# Engineering an antibody interface with a DUF1871 protein

The target was a DUF1871 domain-containing protein from Actinomycetes. The site on it combined a helical surface with an adjoining loop, and the binder was an antibody Fv, a pair of heavy-chain and light-chain variable domains.

Target sequence: MTTEDLDESARRQGNLRYLLNLWDPIGVADLVQDEYDCLLAPLWRRLSSGSSRADISEYLWYELEEHFGLDPAAHGVDAFANRLVALAGAWDGMTRER

Starting antibody: VH: QVQLQESGPGLVKPSETLSLTCTVSGFSVTSNSGHWVRQAPGKGLEWLGVINKNGDTLYNTPFTSRLTISVDTSKNQFSLKLSSVTAADTAVYYCARSEEKAFDHWGQGTLVTVSS VL: EIVLTQSPDFQSVTPKEKVTITCRASQSVYFGLHWYQQKPDQSPKLLIKHATESVSGIPSRFSGSGSGTDFTLTINSLEAEDAATYYCQQDYKSPATFGQGTKLEIK

A model of the two together, with the target as the first chain:
Amino acid sequence: MTTEDLDESARRQGNLRYLLNLWDPIGVADLVQDEYDCLLAPLWRRLSSGSSRADISEYLWYELEEHFGLDPAAHGVDAFANRLVALAGAWDGMTRER
Amino acid sequence: QVQLQESGPGLVKPSETLSLTCTVSGFSVTSNSGHWVRQAPGKGLEWLGVINKNGDTLYNTPFTSRLTISVDTSKNQFSLKLSSVTAADTAVYYCARSEEKAFDHWGQGTLVTVSS
Amino acid sequence: EIVLTQSPDFQSVTPKEKVTITCRASQSVYFGLHWYQQKPDQSPKLLIKHATESVSGIPSRFSGSGSGTDFTLTINSLEAEDAATYYCQQDYKSPATFGQGTKLEIK
Repeated sequence: MTTEDLDESARRQGNLRYLLNLWDPIGVADLVQDEYDCLLAPLWRRLSSGSSRADISEYLWYELEEHFGLDPAAHGVDAFANRLVALAGAWDGMTRER
Repeated sequence: QVQLQESGPGLVKPSETLSLTCTVSGFSVTSNSGHWVRQAPGKGLEWLGVINKNGDTLYNTPFTSRLTISVDTSKNQFSLKLSSVTAADTAVYYCARSEEKAFDHWGQGTLVTVSS
Repeated sequence: EIVLTQSPDFQSVTPKEKVTITCRASQSVYFGLHWYQQKPDQSPKLLIKHATESVSGIPSRFSGSGSGTDFTLTINSLEAEDAATYYCQQDYKSPATFGQGTKLEIK
């Protein structure tokens, strides 16, 4: 694993963190940037293994309801899941377009 | 239609408190974060602080001892108080809302001059 | 705090030319970079959000690119009304910070 591979992995994780803070279902991202860090590893594993948008939506629905105590229907789960899948889809294509 | 408008005295004496109100329409102060940003004459933009839709605040470090941001949900307003002002606090003061963290709507700005 | 450094500070440009303005962050802000236009005696106006995303009501000649530390605002065919000061702003880490500004004037 090269220094460039480590830098790219960190960049991808940071982009995932940023998207979680844009979504911000609790409404605290203007104050803190780490509220959703507990979702990073589970989402990274699912996105890296090619989970479908539906599987991502199901995971997010569970977390909103069971961990955050929020109504998942109020937080655009499917739209956000699409955004996450789109982010992950770009990860492979960037390295091949030289 | 989303609108923000700053109001308050344009002249404040040194050592006194600068007090401004942002009146909001087209959205609720409980639906988006409100921010204060200032611009000294001929200078760039400086972020002062935020009040989120839950009423929590965060202030830029140089202002933590002097700045208070508050909300009045019944009037759909949020406000700024900056104590112990000096000539260095002379600036145009803007209120703004954030949507997905971008400042997508700004007030017109109001000049506050600190002068004896 | 995260420092944003814009380049150039000032640029005199001919209408219809392509203009680029850069913003460099002192550390990665990922996609958390926005561009604003400010005309004399006016409030800032959001042009580009999240580094690359278009904003409703903004002419398509404005585009943004980059992520991480290096960002560019492009005006593909400059119009006379584009004479203004342009600011980048990061939202990734508090406090929110702005670049020093880039002033564009028409030749």

Residues are numbered sequentially along each chain, not by an antibody convention. All structures and binding effects described here were predicted by computation, not measured at the bench.

In the starting model, the light chain lay mainly against helical target residues, including N15, Y18 and L22, while the heavy chain met the target loop from I26 to L31. Each variant was compared with the reference, the best design up to that point.

## 1. Light-chain position 50

The first mutation was H to I at position 50 of the light chain, where histidine rested against target Y18 and L22. It was expected to weaken the complex and was discarded. Isoleucine kept L22 but lost Y18, suggesting that a flat ring suited the neighbouring tyrosine better than a branched hydrocarbon did.

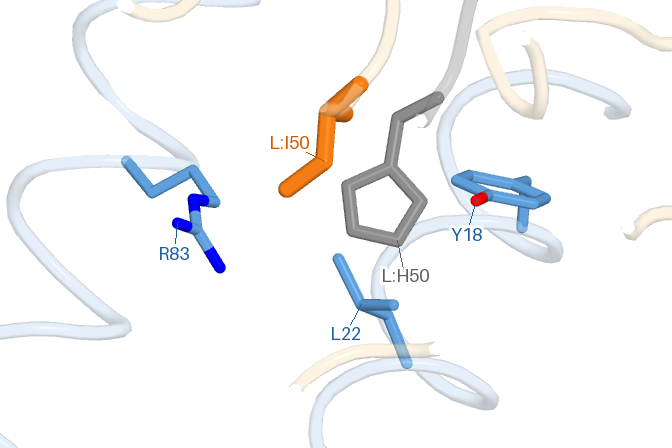
Light-chain H (gray) to I (orange) at position 50, with target Y18, L22 and R83 in blue. These views use one predicted model apiece and draw its polar contacts as dashes; a bond that most other predictions lack is treated as absent in the text.

## 2. Light-chain position 91

Light-chain D91 lay against target Y18 and hydrogen-bonded to it. Judged against the reference, D to M at position 91 conferred greatly diminished predicted binding and was rejected. The complex could not be modelled reliably, so the cause was uncertain, although the longer methionine may have lacked room.

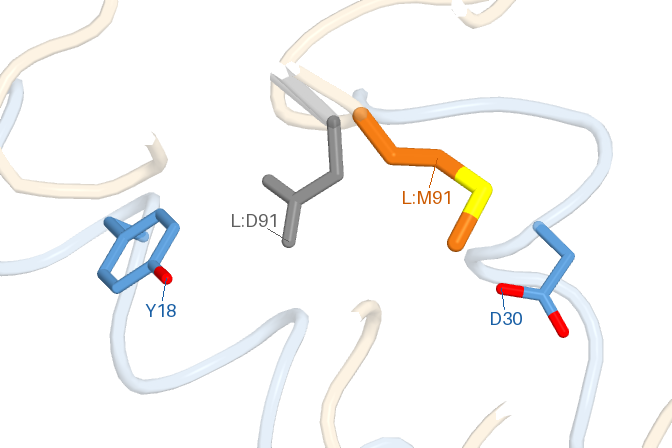
Light-chain D to M at position 91, with target Y18 and D30.

## 3. Heavy-chain position 98

Heavy-chain S98 only grazed target D30. Introduced into the reference, S to R at position 98 produced a large loss in computed binding, and serine stayed. No dependable binding geometry emerged. Arginine can pair with aspartate, but its bulk probably exceeded the space that serine occupied.

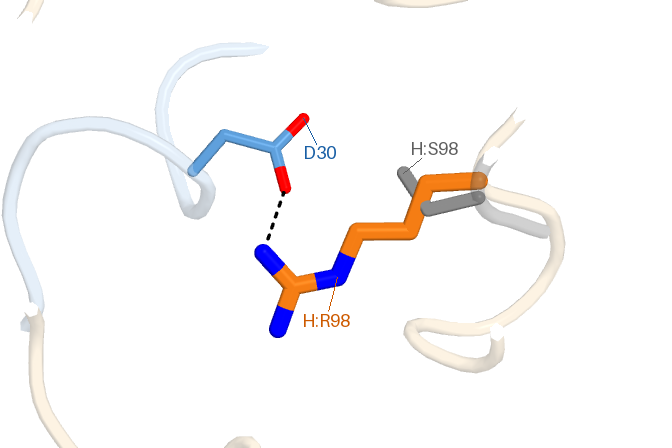
Heavy-chain S to R at position 98, with target D30.

## 4. Heavy-chain position 56

The mutation was D to M at position 56 of the heavy chain, where aspartate made marginal contact with target L31. The predicted hold on the target was neither tighter nor looser, so the reference stood. Methionine reached target V28 and L31, but this added hydrophobic contact apparently brought little net benefit.

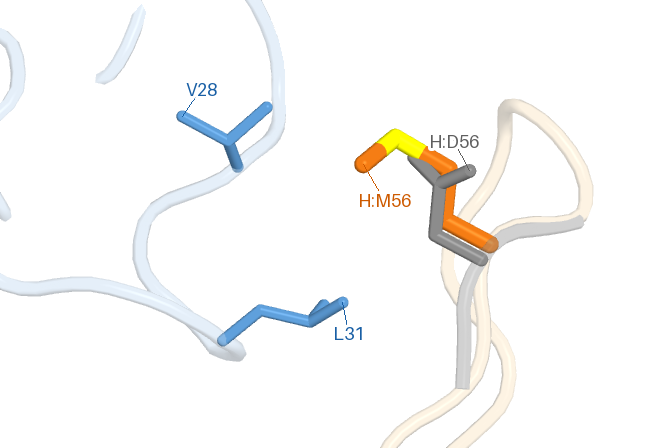
Heavy-chain D to M at position 56, with target V28 and L31.

## 5. Light-chain position 31

Light-chain F31 leaned on target N15 and Y18. The mutation F to Q at position 31 was expected to leave the strength of the complex about unchanged and was not adopted. Glutamine retained only Y18, which suggested that the aromatic ring and its contact with N15 were dispensable.

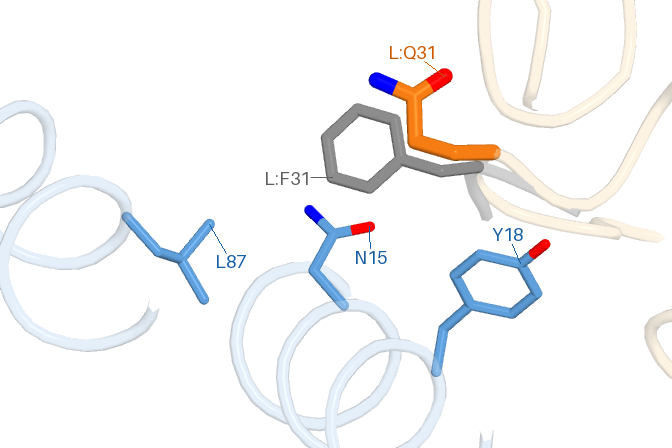
Light-chain F to Q at position 31, with target N15, Y18 and L87.

## 6. Light-chain position 30

Light-chain Y30 covered target R11, G14 and N15. Compared with the reference, Y to R at position 30 conferred diminished predicted binding and was set aside. Arginine touched G14 and Y18 but left R11 and N15. A ring may have fitted better over the small glycine, and R11 may have repelled the new positive charge.

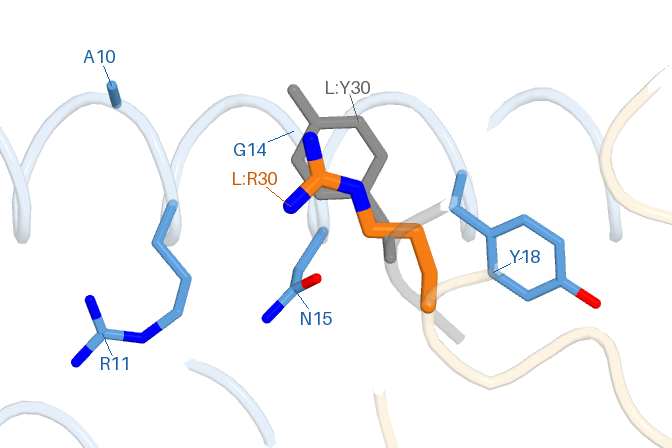
Light-chain Y to R at position 30, with target A10, R11, G14, N15 and Y18.

## 7. Light-chain position 31

This variant carried F to A at position 31 of the light chain, removing the ring that met target N15 and Y18. It produced essentially no net change in computed binding, and phenylalanine was retained. Even alanine reached Y18, supporting the inference that this position needed little side-chain bulk.

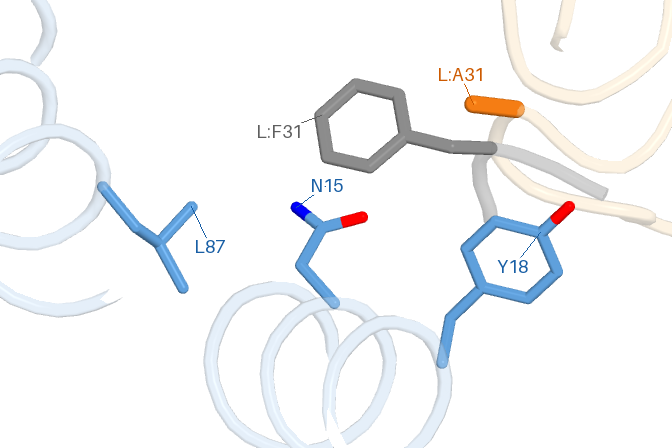
Light-chain F to A at position 31, with target N15, Y18 and L87.

## 8. Light-chain position 93

The mutation was K to Y at position 93 of the light chain, where lysine lay alongside target Q33. The modelled hold was tighter, and this variant became the reference.

Tyrosine kept the Q33 contact, while heavy-chain K101 and light-chain Y92 each gained contact with target Y18. The ring may have offered Q33 a firmer surface, or helped other antibody residues settle around Y18.

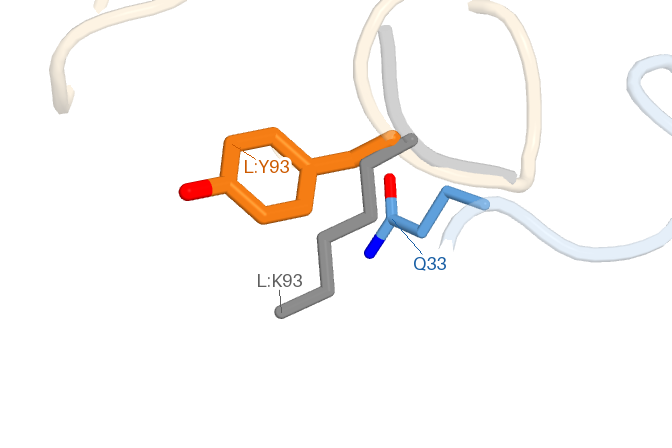
Light-chain K to Y at position 93, with target Q33.

## 9. Heavy-chain position 58

Heavy-chain L58 made hydrophobic contact with target L31. The mutation L to F at position 58 was expected to weaken the complex severely and was dropped.

Phenylalanine lost L31 and merely brushed target D30. Heavy-chain S33 lost its hydrogen bond to D30, and heavy-chain N52 left target G27 and L31 to bond with D30 instead. The larger ring seemed to have disturbed the fit along the target loop.

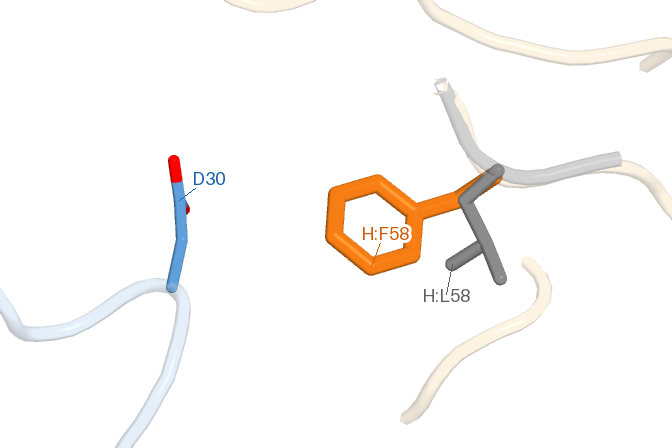
Heavy-chain L to F at position 58, with target D30 and the previous antibody superimposed on the new pose.

## 10. Light-chain position 92

In the reference, light-chain Y92 sat against target Y18. Introducing Y to L at position 92 produced a large loss in predicted binding, so tyrosine remained. The variant could not be placed on the target with confidence. Leucine may have been unable to replace the broad aromatic face or the hydroxyl of tyrosine.

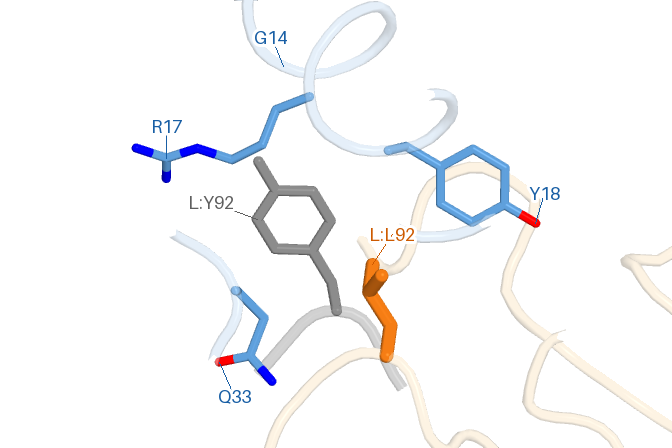
Light-chain Y to L at position 92, with target G14, R17, Y18 and Q33.

## 11. Light-chain position 91

The light-chain mutation D to K at position 91 reversed the charge of a residue that touched and hydrogen-bonded to target Y18. Judged against the reference, it conferred sharply diminished computed binding and was rejected. No reliable complex was obtained. Because neutral methionine had fared similarly, length was a plausible shared cause.

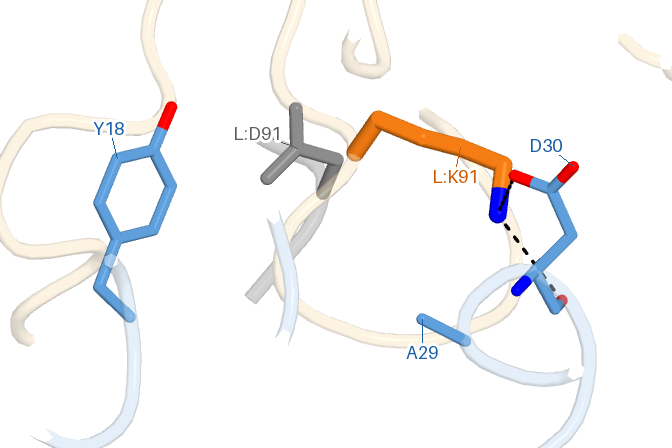
Light-chain D to K at position 91, with target Y18, A29 and D30.

## 12. Heavy-chain position 52

The mutation was N to H at position 52 of the heavy chain, where asparagine hydrogen-bonded to the backbone of target G27 and touched L31. The predicted hold was far looser, and asparagine was kept. The new contacts were too uncertain to interpret, but a rigid ring may not have fitted where the compact amide met the loop.

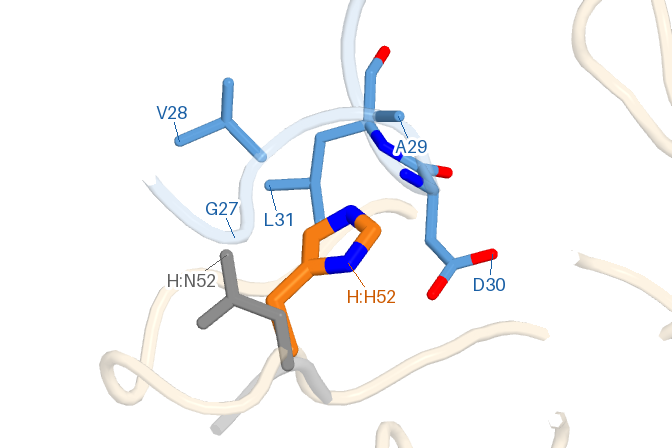
Heavy-chain N to H at position 52, overlaid on the earlier design's pose, with target G27 through L31.

## 13. Light-chain position 50

Light-chain H50 spanned target Y18 and L22. The mutation H to N at position 50 was expected to weaken the complex and was not carried forward. Asparagine hydrogen-bonded to Y18 but gave up close packing with both residues. Together with the isoleucine result, this suggested that histidine was useful because it covered both at once.

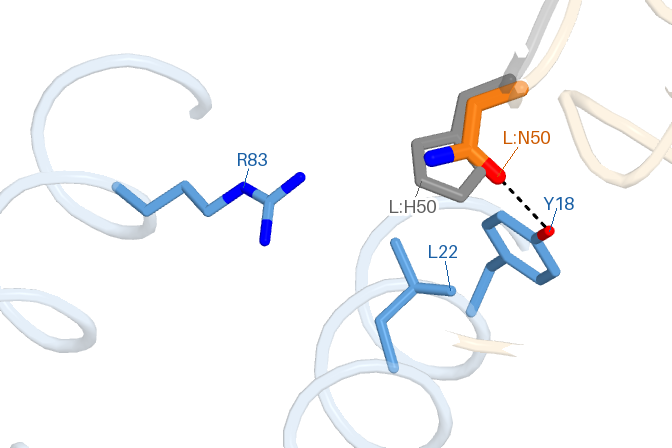
Light-chain H to N at position 50, with target Y18, L22 and R83.

## 14. Heavy-chain position 56

Heavy-chain D56 lay just within reach of target L31. Relative to the reference, D to F at position 56 conferred much poorer predicted binding and was discarded. Modelling gave no trustworthy arrangement of the partners. A space that had accepted flexible methionine perhaps could not accommodate a rigid ring.

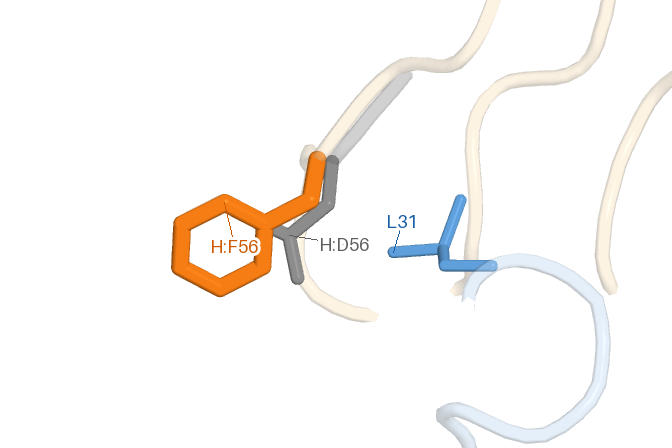
Heavy-chain D to F at position 56, with target L31.

## 15. Heavy-chain position 54

Heavy-chain N54 hydrogen-bonded to the backbone of target I26. Introduced into the reference, N to H at position 54 produced a gain in computed binding and joined light-chain Y93 in a new reference. Histidine made the same backbone bond, so the contacts did not explain the gain.

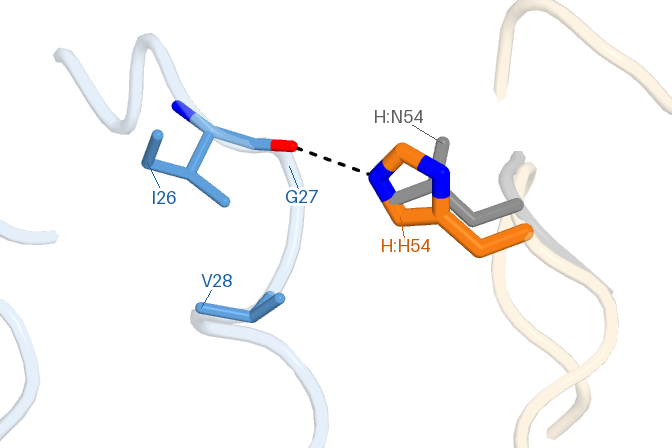
Heavy-chain N to H at position 54, with target I26, G27 and V28.

## 16. Light-chain position 91

The mutation was D to A at position 91 of the light chain, removing the carboxylate that hydrogen-bonded to target Y18. The predicted hold was tighter, and alanine was added to the reference.

Alanine itself scarcely reached Y18. However, light-chain H50 gained a hydrogen bond to Y18, heavy-chain H35 met target D30, and heavy-chain E100 met target L22, although heavy-chain K101 lost Y18. A small, uncharged residue probably let the surrounding interface settle in a way that long methionine and lysine could not.

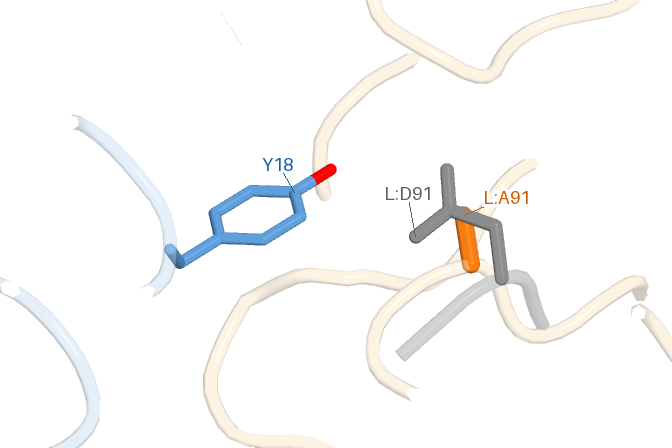
Light-chain D to A at position 91, with target Y18.

## 17. Heavy-chain position 101

Heavy-chain K101 lay against target L22 and hydrogen-bonded to the backbone of A29. The mutation K to F at position 101 was expected to weaken the complex greatly, and lysine stayed.

Phenylalanine touched target Y18, N21, L22 and A29, and light-chain Y30 and Y92 gained contacts with Y18 and N21, respectively. Yet the backbone bond vanished, heavy-chain S33 and H35 lost packing against target D30, and heavy-chain V50 lost target L31. Extra contact with the helix apparently could not repay these losses along the loop.

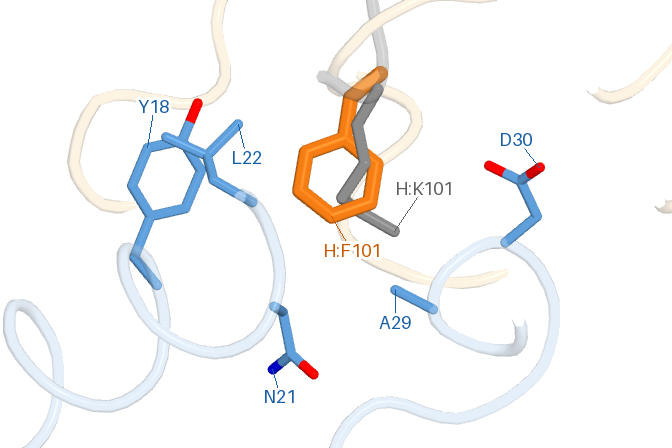
Heavy-chain K to F at position 101, with target Y18, N21, L22, A29 and D30.

## The resulting design

The best design was variant 16, whose predicted binding was far better than that of the starting antibody. It combined light-chain K to Y at position 93, heavy-chain N to H at position 54 and light-chain D to A at position 91.

Final antibody: VH: QVQLQESGPGLVKPSETLSLTCTVSGFSVTSNSGHWVRQAPGKGLEWLGVINKHGDTLYNTPFTSRLTISVDTSKNQFSLKLSSVTAADTAVYYCARSEEKAFDHWGQGTLVTVSS VL: EIVLTQSPDFQSVTPKEKVTITCRASQSVYFGLHWYQQKPDQSPKLLIKHATESVSGIPSRFSGSGSGTDFTLTINSLEAEDAATYYCQQAYYSPATFGQGTKLEIK

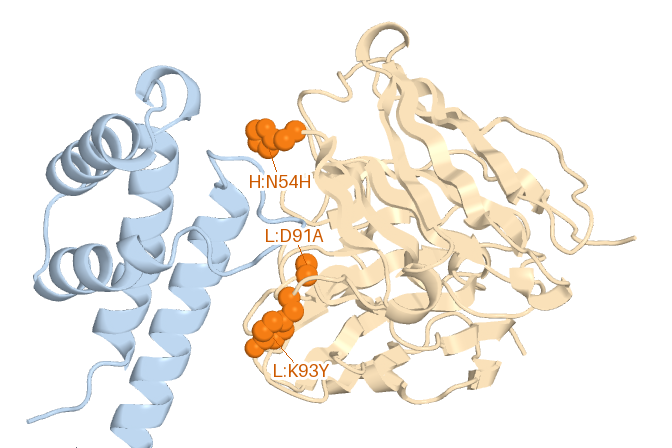
The final complex, with the target in pale blue, the antibody in pale orange and the mutated side chains as orange spheres.

## What this target wants from a binder

Along the target loop, the predictions favored well-placed hydrogen bonds. Heavy-chain H54, N52 and K101 bonded to the backbone of target I26, G27 and A29, respectively, while the small heavy-chain residues S33 and S98 bonded to target D30. Aliphatic heavy-chain V50 and L58 supplied a hydrophobic surface for target L31.

On the helical surface, they favored rings at light-chain positions 30, 50 and 92, which together covered target R11, G14, Y18 and L22. They also preferred a small alanine at light-chain position 91 and tyrosine over lysine at 93, whereas position 31 was tolerant. Heavy-chain E100 formed a salt bridge with target R83, although its contribution was not tested.

The predictions argued against long side chains at light-chain position 91 and heavy-chain position 98, and against the rings tried at heavy-chain positions 52, 56, 58 and 101. Overall, they favored preserving the fit around the target loop over simply adding contacts.